The target is an RNA-binding S4 domain-containing protein from Sphingomonas, and the sequence used here may represent just one of its domains. The binding site is made mostly of a loop, a helix and a short strand toward the end of the chain.

Target sequence: MADTTLRLDQFLCFARFARTRSIAQALIGEGHIRLDGRAIHKSSAQVKVGSVLGLPVGGQVRVVRVEAIPDRRGPAPEAQACYRDLV

The binder is a nanobody (VHH) of 124 residues, starting from this sequence: QVQLQESGGGLVQAGGSLRLSCAASGRTVSSLTVGWFRQAPGKEREFVAAVRRRGDTTYYADSVKGRFTISRDNAKNTVFLQMNSLKPEDTAVYYCAGSYILAGITSSKVYFYWGKGTQVTVSS

Co-folded model of the target and the binder:
């Protein structure tokens, strides 16, 4: 089946790693985000179930696996269900 | 708050049919990915079928493909699960669940609105 994907900037916002899409785009543009082990500067990079993200959080790096593709920025429990921490 | 209520469960002989209903309140059912899960005694809850929001793509567990059909009726604010050619191993409590996700919909962990369940018993 064709995989549903979501833009990286949208995923970061909807999963609550960034408060707004503009903040997500800034993080991506500055090279702070890794997707499947690569630094990514393109906000339109596609995220799917199984994607692995490296994210800066408070001076630390979180590594998460995408478990679901959300369709909105919902409450924190919905956002948290979309990923699983790997480290 | 979204509330989901299942109905249509009961006792049926093997080979028979049942139609389960999942009525939504608090939000339109069209705004949700709706899944059906079931749990037999002593077993973990398992995915049965889902209909995705946006485009109404349907998904089925291999064990029910060809026998069960999920559908959405927005006018009735209800999702149906038509269960045909029922087998004793289909005996379980069936739960309706809702979510706003578009992918990863076979995992119960991504559903946040759950009905109370309806018993389906298939006798041989």
């Amino acid at each position: 089946m064709a995989d549903t994907t979501l833009r990286l900037d949208q995923f970061l916002c909807f999963a609550r790693f960034a408060r707004t899409r503009s903040i997500a785009q800034a993080l991506i543009g500055e090279g702070h985000i890794r997707l499947d082990g690569r630094a990514i500067h393109k906000s339109s990079a596609q995220v799917k179930v199984g994607s692995v993200l490296g994210l800066p959080v408070g001076g630390q790096v979180r590594v998460v696996r995408v478990e679901a593709i959300p369709d909105r920025r919902g409450p924190a429990p919905e956002a948290q269900a979309c990923y699983r921490d790997l480290v | 708050q979204v509330q989901l209520q299942e109905s249509g469960g009961g006792l049926v002989q093997a080979g028979g049919s049942l139609r389960l209903s999942c009525a939504a309140s608090g939000r339109t059912v069209s705004s949700l990915t709706v899944g059906w899960f079931r749990q037999a005694p002593g077993k973990e809850r398992e995915f049965v079928a889902a209909v995705r929001r946006r485009g109404d793509t349907t998904y089925y567990a291999d064990s029910v493909k060809g026998r069960f059909t999920i559908s959405r009726d927005n006018a009735k604010n209800t999702v149906f699960l038509q269960m045909n050619s029922l087998k004793p191993e289909d005996t379980a409590v069936y739960y309706c669940a809702g979510s706003y996700i578009l992918a990863g919909i076979t995992s119960s962990k991504v559903y946040f609105y759950w009905g109370k369940g309806t018993q389906v018993t298939v006798s041989s």

The target loop runs from E67 to R72, the helix includes P77, E78, A81 and C82, and the strand contributes Y83 and R84, with target T4 and V49 nearby. The nanobody faces this surface mainly with its CDR2 and CDR3 loops. All the target and binder complexes described here are computer models, so both the contacts and the binding outcomes are predictions, not measurements. Each candidate is compared with the parent sequence, meaning the best design so far, and its replacements carry forward only if it improves on that parent.

Q: Binder L102 and A103 in CDR3 both form backbone hydrogen bonds with target I69. The leucine also rests against target D71, and the alanine against target T4 and I69. What does L102A/A103S do?

A: Predicted affinity is much lower, and no reliable bound arrangement emerges. Trimming the leucine and adding a polar hydroxyl next door may deprive the paired backbones of nonpolar cover, but this candidate cannot separate the two effects.

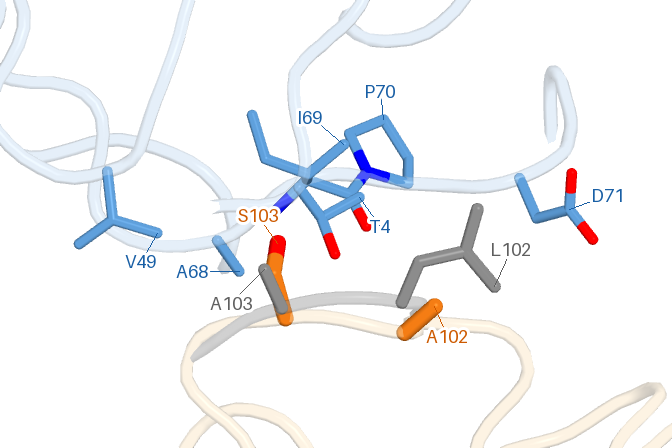
L102A/A103S is overlaid on the parent's pose near target T4, I69 and D71, with old side chains in gray, new ones in orange and target residues in blue. Throughout, dashed lines are the polar contacts of just the one model drawn; the text counts only contacts that most of the models share.

Q: What happens with L102A alone, which shortens the binder side chain lying against target D71?

A: This too is expected to reduce affinity sharply, and the binder's position is again uncertain. Alanine can make the same backbone hydrogen bonds as leucine, so the loss probably reflects missing side-chain packing.

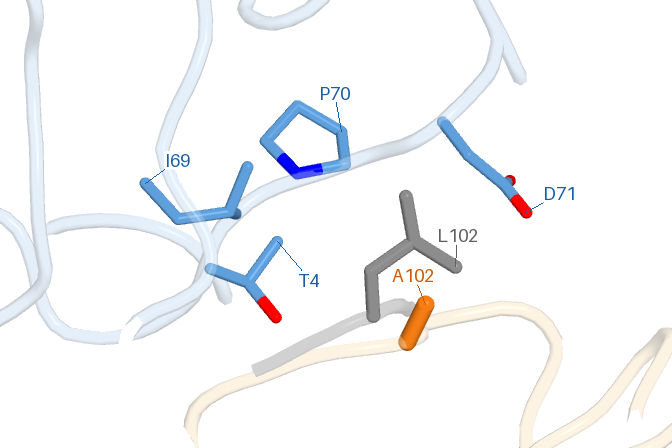
L102A is shown with target T4, I69, P70 and D71.

Q: Binder R53 forms a salt bridge with target D71, while binder Y100 bonds to that residue's backbone and lies against target R72. How does R53Y/Y100D fare?

A: Predicted affinity falls steeply, with no dependable model of the complex. An aspartate at binder position 100 gives up aromatic packing and could repel target D71, although either replacement may contribute.

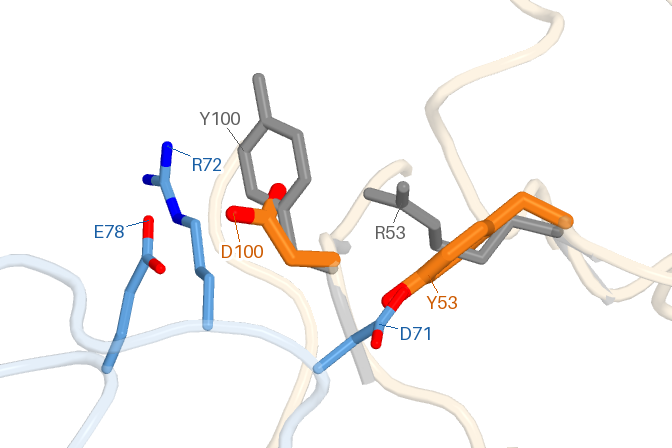
R53Y/Y100D is superimposed on the parent's pose beside target D71, R72 and E78.

Q: L102F puts an aromatic ring where the binder's leucine meets target I69 and D71. What is the result?

A: Predicted affinity is lower. The new contacts cannot be assigned with confidence, but a broad, rigid ring may fit poorly beside the paired backbones. Being hydrophobic does not appear to be enough here.

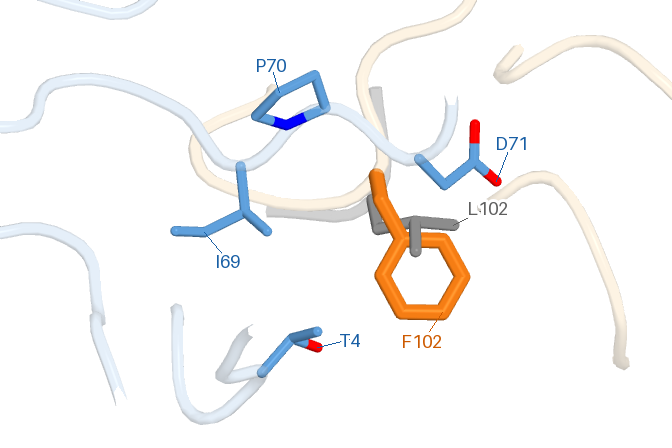
L102F appears beside target T4, I69, P70 and D71.

Q: Binder K109 only grazes target A81. What follows from K109R, which keeps the positive charge?

A: Predicted affinity is essentially unchanged, so the parent sequence keeps its lysine. The arginine settles against target A81 but also approaches the positively charged target R84, and the added packing and repulsion may cancel.

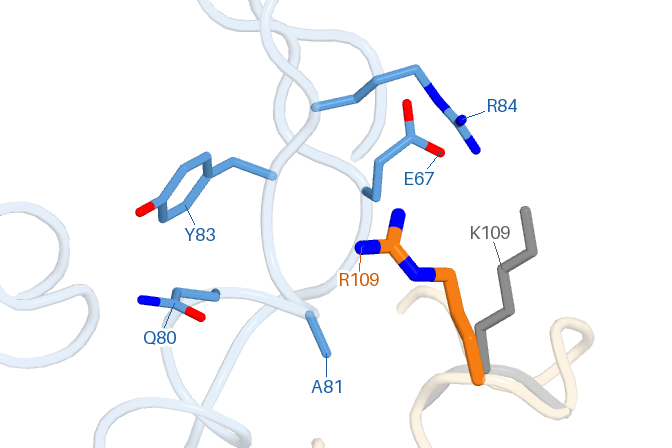
K109R is shown near target A81, Y83 and R84.

Q: Binder G104 lightly brushes target V49, E67 and A68, and binder F112 sits on the target helix at P77, E78 and A81. What does G104D/F112Y do?

A: The pair is expected to reduce affinity, and the modeled placement is unreliable. Aspartate could be crowded or repelled near target E67, or the tyrosine hydroxyl could suit the helix surface poorly.

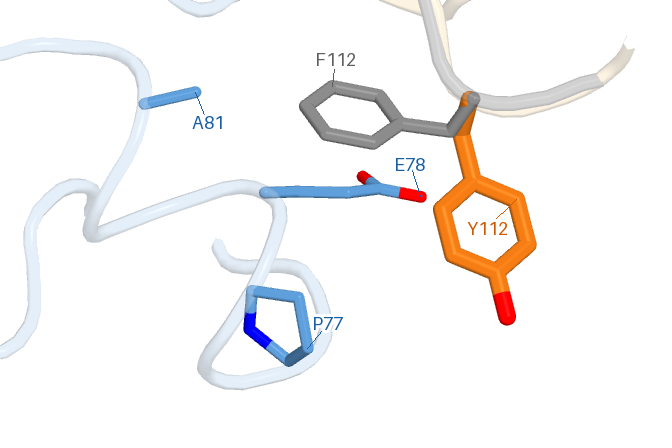
F112Y is laid onto the parent's pose at target P77, E78 and A81.

Q: I101W/F112Y combines the same tyrosine with a replacement of binder I101, which touches target A68. How does it compare with the parent sequence?

A: Its predicted affinity is far lower, and no convincing complex forms in the model. Tryptophan may be too bulky for the space beside the target loop, though neither replacement is tested alone.

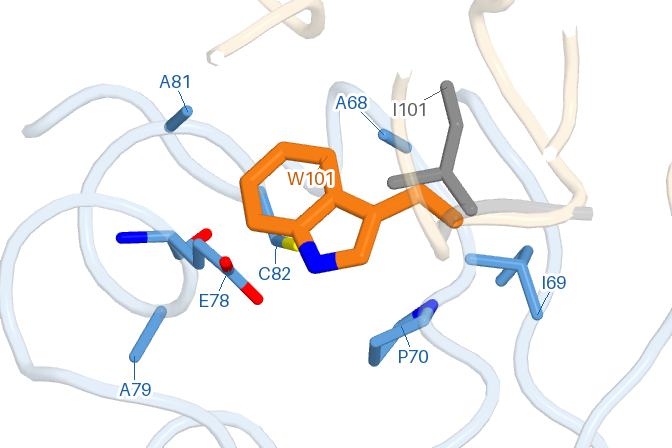
I101W is overlaid on the parent's pose among target A68, P70, E78 and C82.

Q: Binder R53 in CDR2 both lies against target D71 and pairs with its charge. What happens with R53N?

A: Predicted affinity is higher, and this candidate becomes the parent sequence. Binder N53 makes a hydrogen bond to target D71. Binder L102 gains packing against target I69 and P70, while binder I101 eases away from target A68. The shorter side chain may let CDR3 settle more favorably, which suggests that a salt bridge is not always the best way to meet a charged residue.

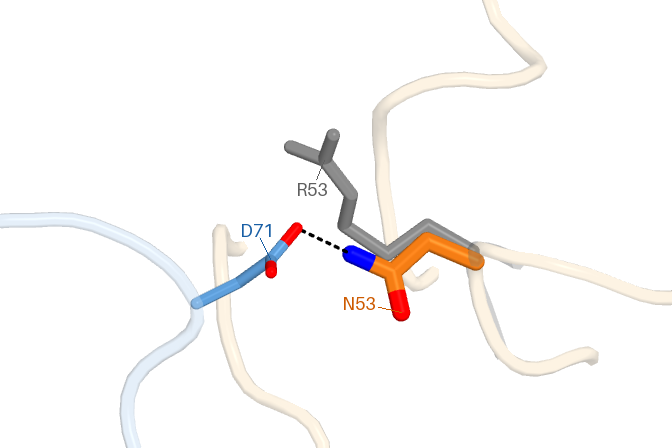
R53N is shown with target D71.

Q: Binder A103 lies against target I69 and bonds to its backbone, while binder K109 just reaches target A81. What does A103D/K109R do?

A: It is expected to reduce affinity. Binder D103 keeps the backbone bond and touches target T4, V49 and I69, and binder R109 contacts target A81. However, each nears a like charge, target D3 and R84 respectively, and binder R54 loses its packing against target D71. These costs may outweigh the added contact.

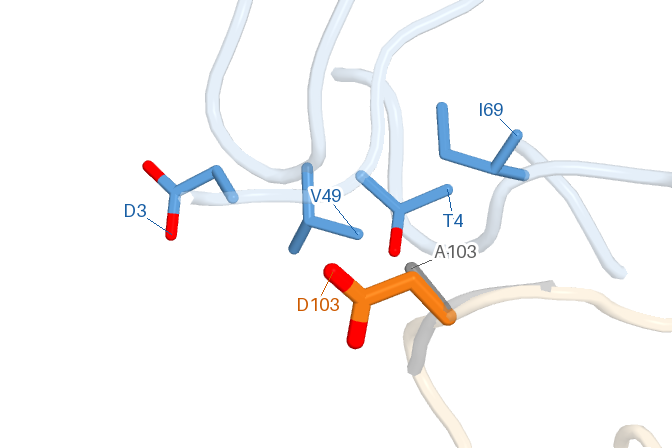
A103D appears with target D3, T4, V49 and I69.

Q: Binder R54 forms a salt bridge with target D71, and binder Y59 has no lasting target contact in this parent. How does R54H/Y59R fare?

A: Predicted affinity stays about level, and the pair is not kept. Binder H54 hydrogen-bonds to target D71, and binder R59 only skims target M1. A hydrogen bond may be an adequate substitute for this salt bridge.

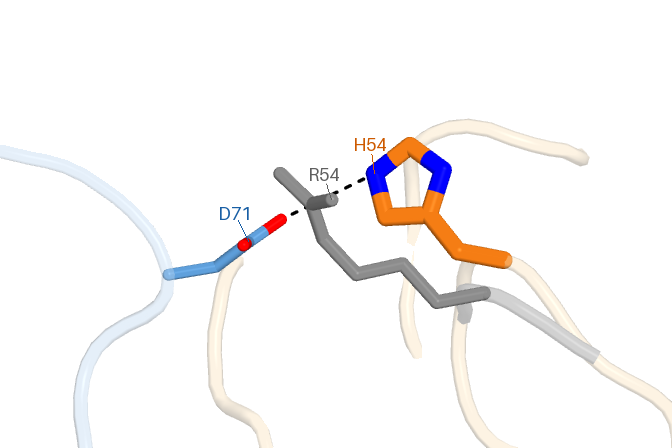
R54H is shown beside target D71.

Q: Binder T57 makes no consistent contact, whereas binder L102 now touches target T4, I69, P70 and D71. What is the effect of T57Y/L102T?

A: Little change in affinity is predicted, so the parent sequence stands. Binder Y57 remains out of steady contact. Binder T102 retains the backbone pairing and the packing against target T4 and D71, and adds hydrogen bonds involving target T4 and the I69 backbone. Those bonds may make up for its smaller nonpolar surface.

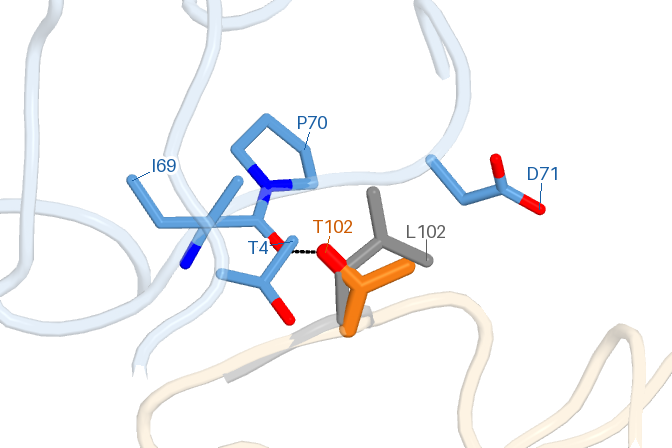
L102T is shown among target T4, I69, P70 and D71.

Q: What does A103D do by itself, replacing the binder alanine that rests on target I69?

A: Predicted affinity is lower. The aspartate again reaches target T4, V49 and I69 with its backbone bond intact, and binder R54 again loses packing against target D71. That loss, or the cost of partly burying a charge, may explain the result in this parent.

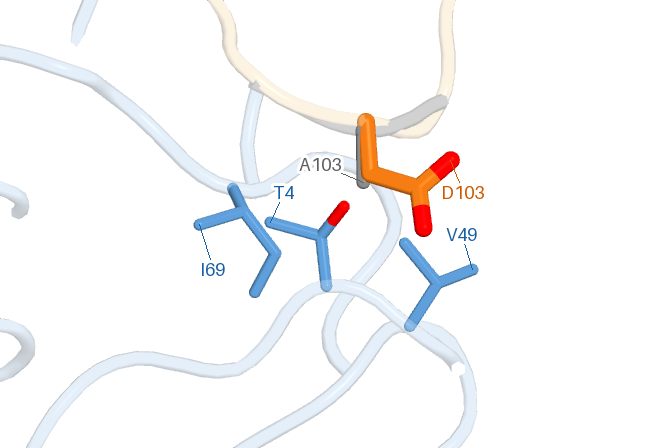
A103D appears against target T4, V49 and I69.

Q: G104S/F112K changes the binder glycine near target V49, E67 and A68, along with the ring lying on target P77, E78 and A81. What follows?

A: A large drop in affinity is predicted, and the binder has no well-defined placement. Lysine might seem a good partner for target E78, but it lacks the flat face that phenylalanine offers the helix. The serine may also play a part.

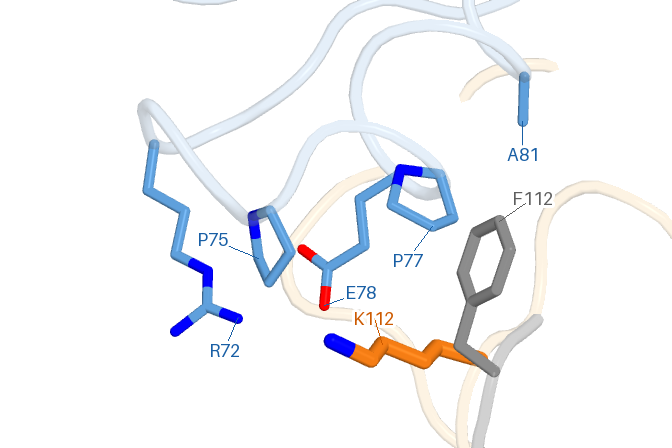
F112K is superimposed on the parent's pose near target P77, E78 and A81.

Q: Binder I101 now makes only glancing contact with target A68 through D71, and binder A103 rests on target I69. How does I101M/A103D fare?

A: It is expected to enhance affinity, and both replacements join R53N in the parent sequence. Binder M101 packs against target A68, P70, E78 and C82, spanning loop and helix. Binder D103 touches target T4, V49 and I69 and adds a hydrogen bond to the T4 backbone, despite lying near target D3. Binder L102 loses its packing with target P70.

Since A103D alone lowers predicted affinity in the same parent, methionine probably drives the gain, its flexible chain reaching where branched isoleucine cannot. Whether the aspartate helps once methionine is present remains unknown.

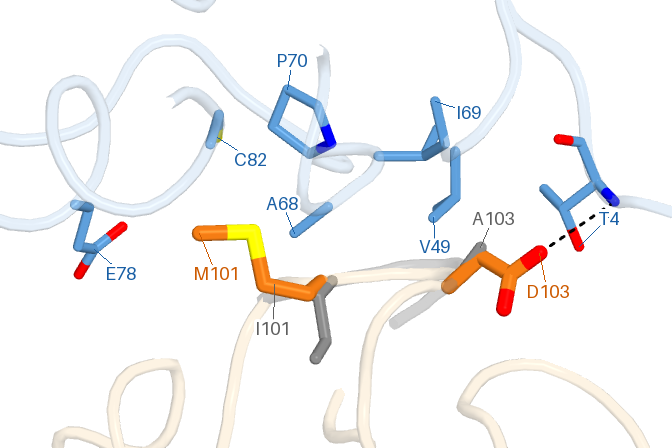
I101M/A103D is shown with target T4, V49, A68, I69, P70, E78 and C82.

Q: Binder V110 sits at the edge of contact with target A68 and A81. What does V110L do?

A: Predicted affinity is much lower. Leucine presses against both residues, and binder L102 regains packing with target P70, so the contacts do not explain the loss. Crowding is one possibility.

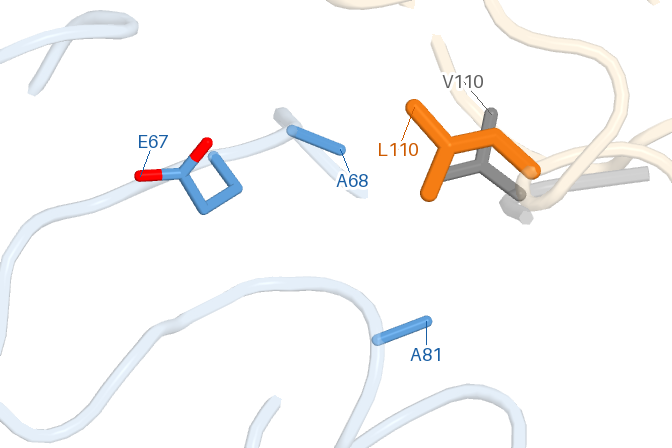
V110L appears beside target E67, A68 and A81.

Q: What happens when F112P replaces the binder ring that covers target P77, E78 and A81?

A: This is expected to reduce affinity greatly. Proline makes no sustained contact with the target and may also distort the CDR3 backbone. As a single replacement, it gives the clearest evidence that this phenylalanine matters.

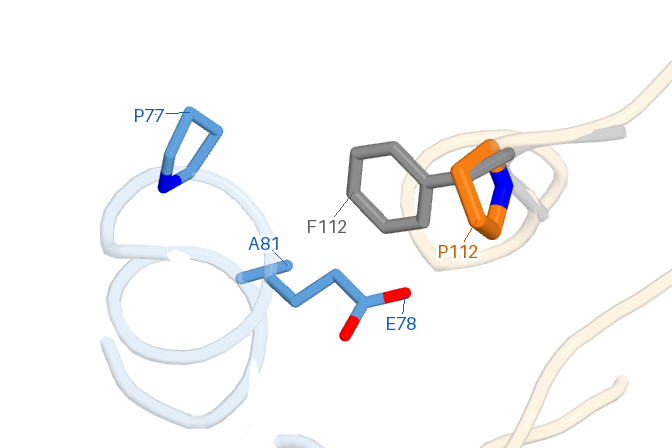
F112P is shown with target P77, E78 and A81.

Q: Binder Y100 pairs with the backbone of target D71 and lies against target R72, while binder V110 grazes target A68 and A81. How does Y100W/V110M compare?

A: Predicted affinity is far lower. Tryptophan preserves the tyrosine's contacts, and binder M110 meets target E67, A68 and A81. Binder L102 regains target P70, but binder M101 loses target E78 and binder D103 loses its bond to target T4. As with V110L, a larger residue at position 110 may displace its neighbors, though the tryptophan could share responsibility.

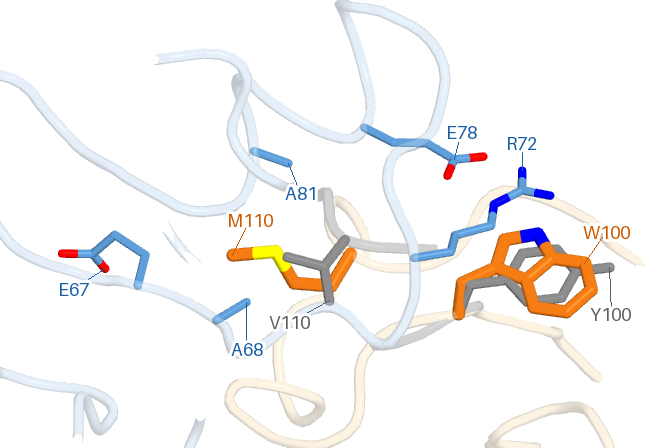
Y100W/V110M is shown near target E67, A68, R72, E78 and A81.

Q: Binder T58 scarcely reaches target M1, and binder L102 lies against target T4, I69 and D71. What is the effect of T58I/L102I?

A: Predicted affinity is about the same, and neither replacement is retained. Binder I58 has no stable contact, while binder I102 reproduces the leucine's packing and backbone bond, probably because the two are so alike in size and character.

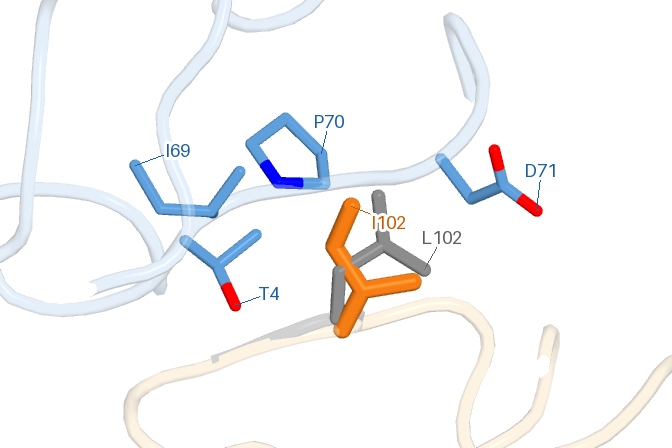
L102I appears with target T4, I69, P70 and D71.

Q: Binder R52 hydrogen-bonds to target T4, and binder K109 still only brushes target A81. What does R52N/K109R do?

A: Predicted affinity is higher, and both replacements carry forward. Binder N52 has no steady partner, while binder R109 packs against target A81 and hydrogen-bonds to the backbone of target Y83. Binder D103 loses its bond to target T4 but is no longer close to target D3. The new arginine bond and reduced repulsion may both help. K109R alone makes little difference in the starting sequence, so the gain cannot be assigned to either replacement.

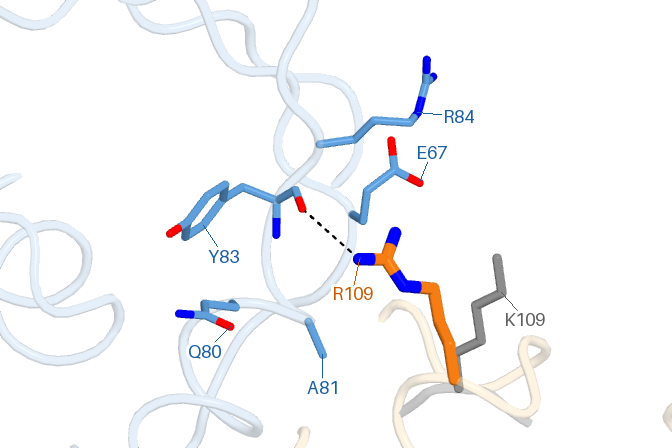
K109R is shown beside target A81, Y83 and R84.

The best design overall carries R52N/R53N/I101M/A103D/K109R. Its predicted affinity is much higher than that of the starting nanobody, and its interface is modeled with confidence.

Final sequence: QVQLQESGGGLVQAGGSLRLSCAASGRTVSSLTVGWFRQAPGKEREFVAAVNNRGDTTYYADSVKGRFTISRDNAKNTVFLQMNSLKPEDTAVYYCAGSYMLDGITSSRVYFYWGKGTQVTVSS

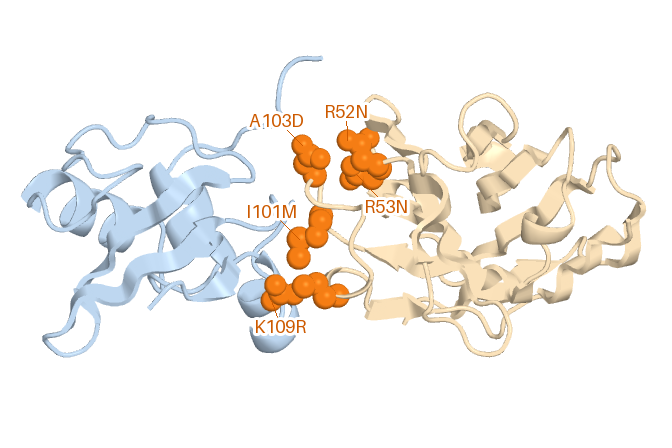
The whole final complex shows the target in pale blue and the binder in pale orange, with side chains that differ from the start as orange spheres.

For this target, the predictions favor a CDR3 that pairs its backbone with target I69 and D71 while covering the neighboring helix. On the binder, that means a flexible, hydrophobic methionine at 101 to span loop and helix, phenylalanine at 112 against target P77, E78 and A81, and tyrosine retained at 100 against target R72. Binder position 102 suits a medium-sized side chain such as leucine, with isoleucine and threonine apparently tolerated. Aspartate at 103 is part of an improvement only alongside M101.

Around this core, the predictions favor asparagine at binder position 53 to hydrogen-bond with target D71, and arginine at 109, in company with N52, to reach the backbone of target Y83. They argue against alanine or phenylalanine at binder position 102, removing the ring at 112, and enlarging V110, even when that adds contacts. Tryptophan at 101, tyrosine at 112 and replacements of Y100 or G104 also look unfavorable, although that evidence comes only from paired replacements.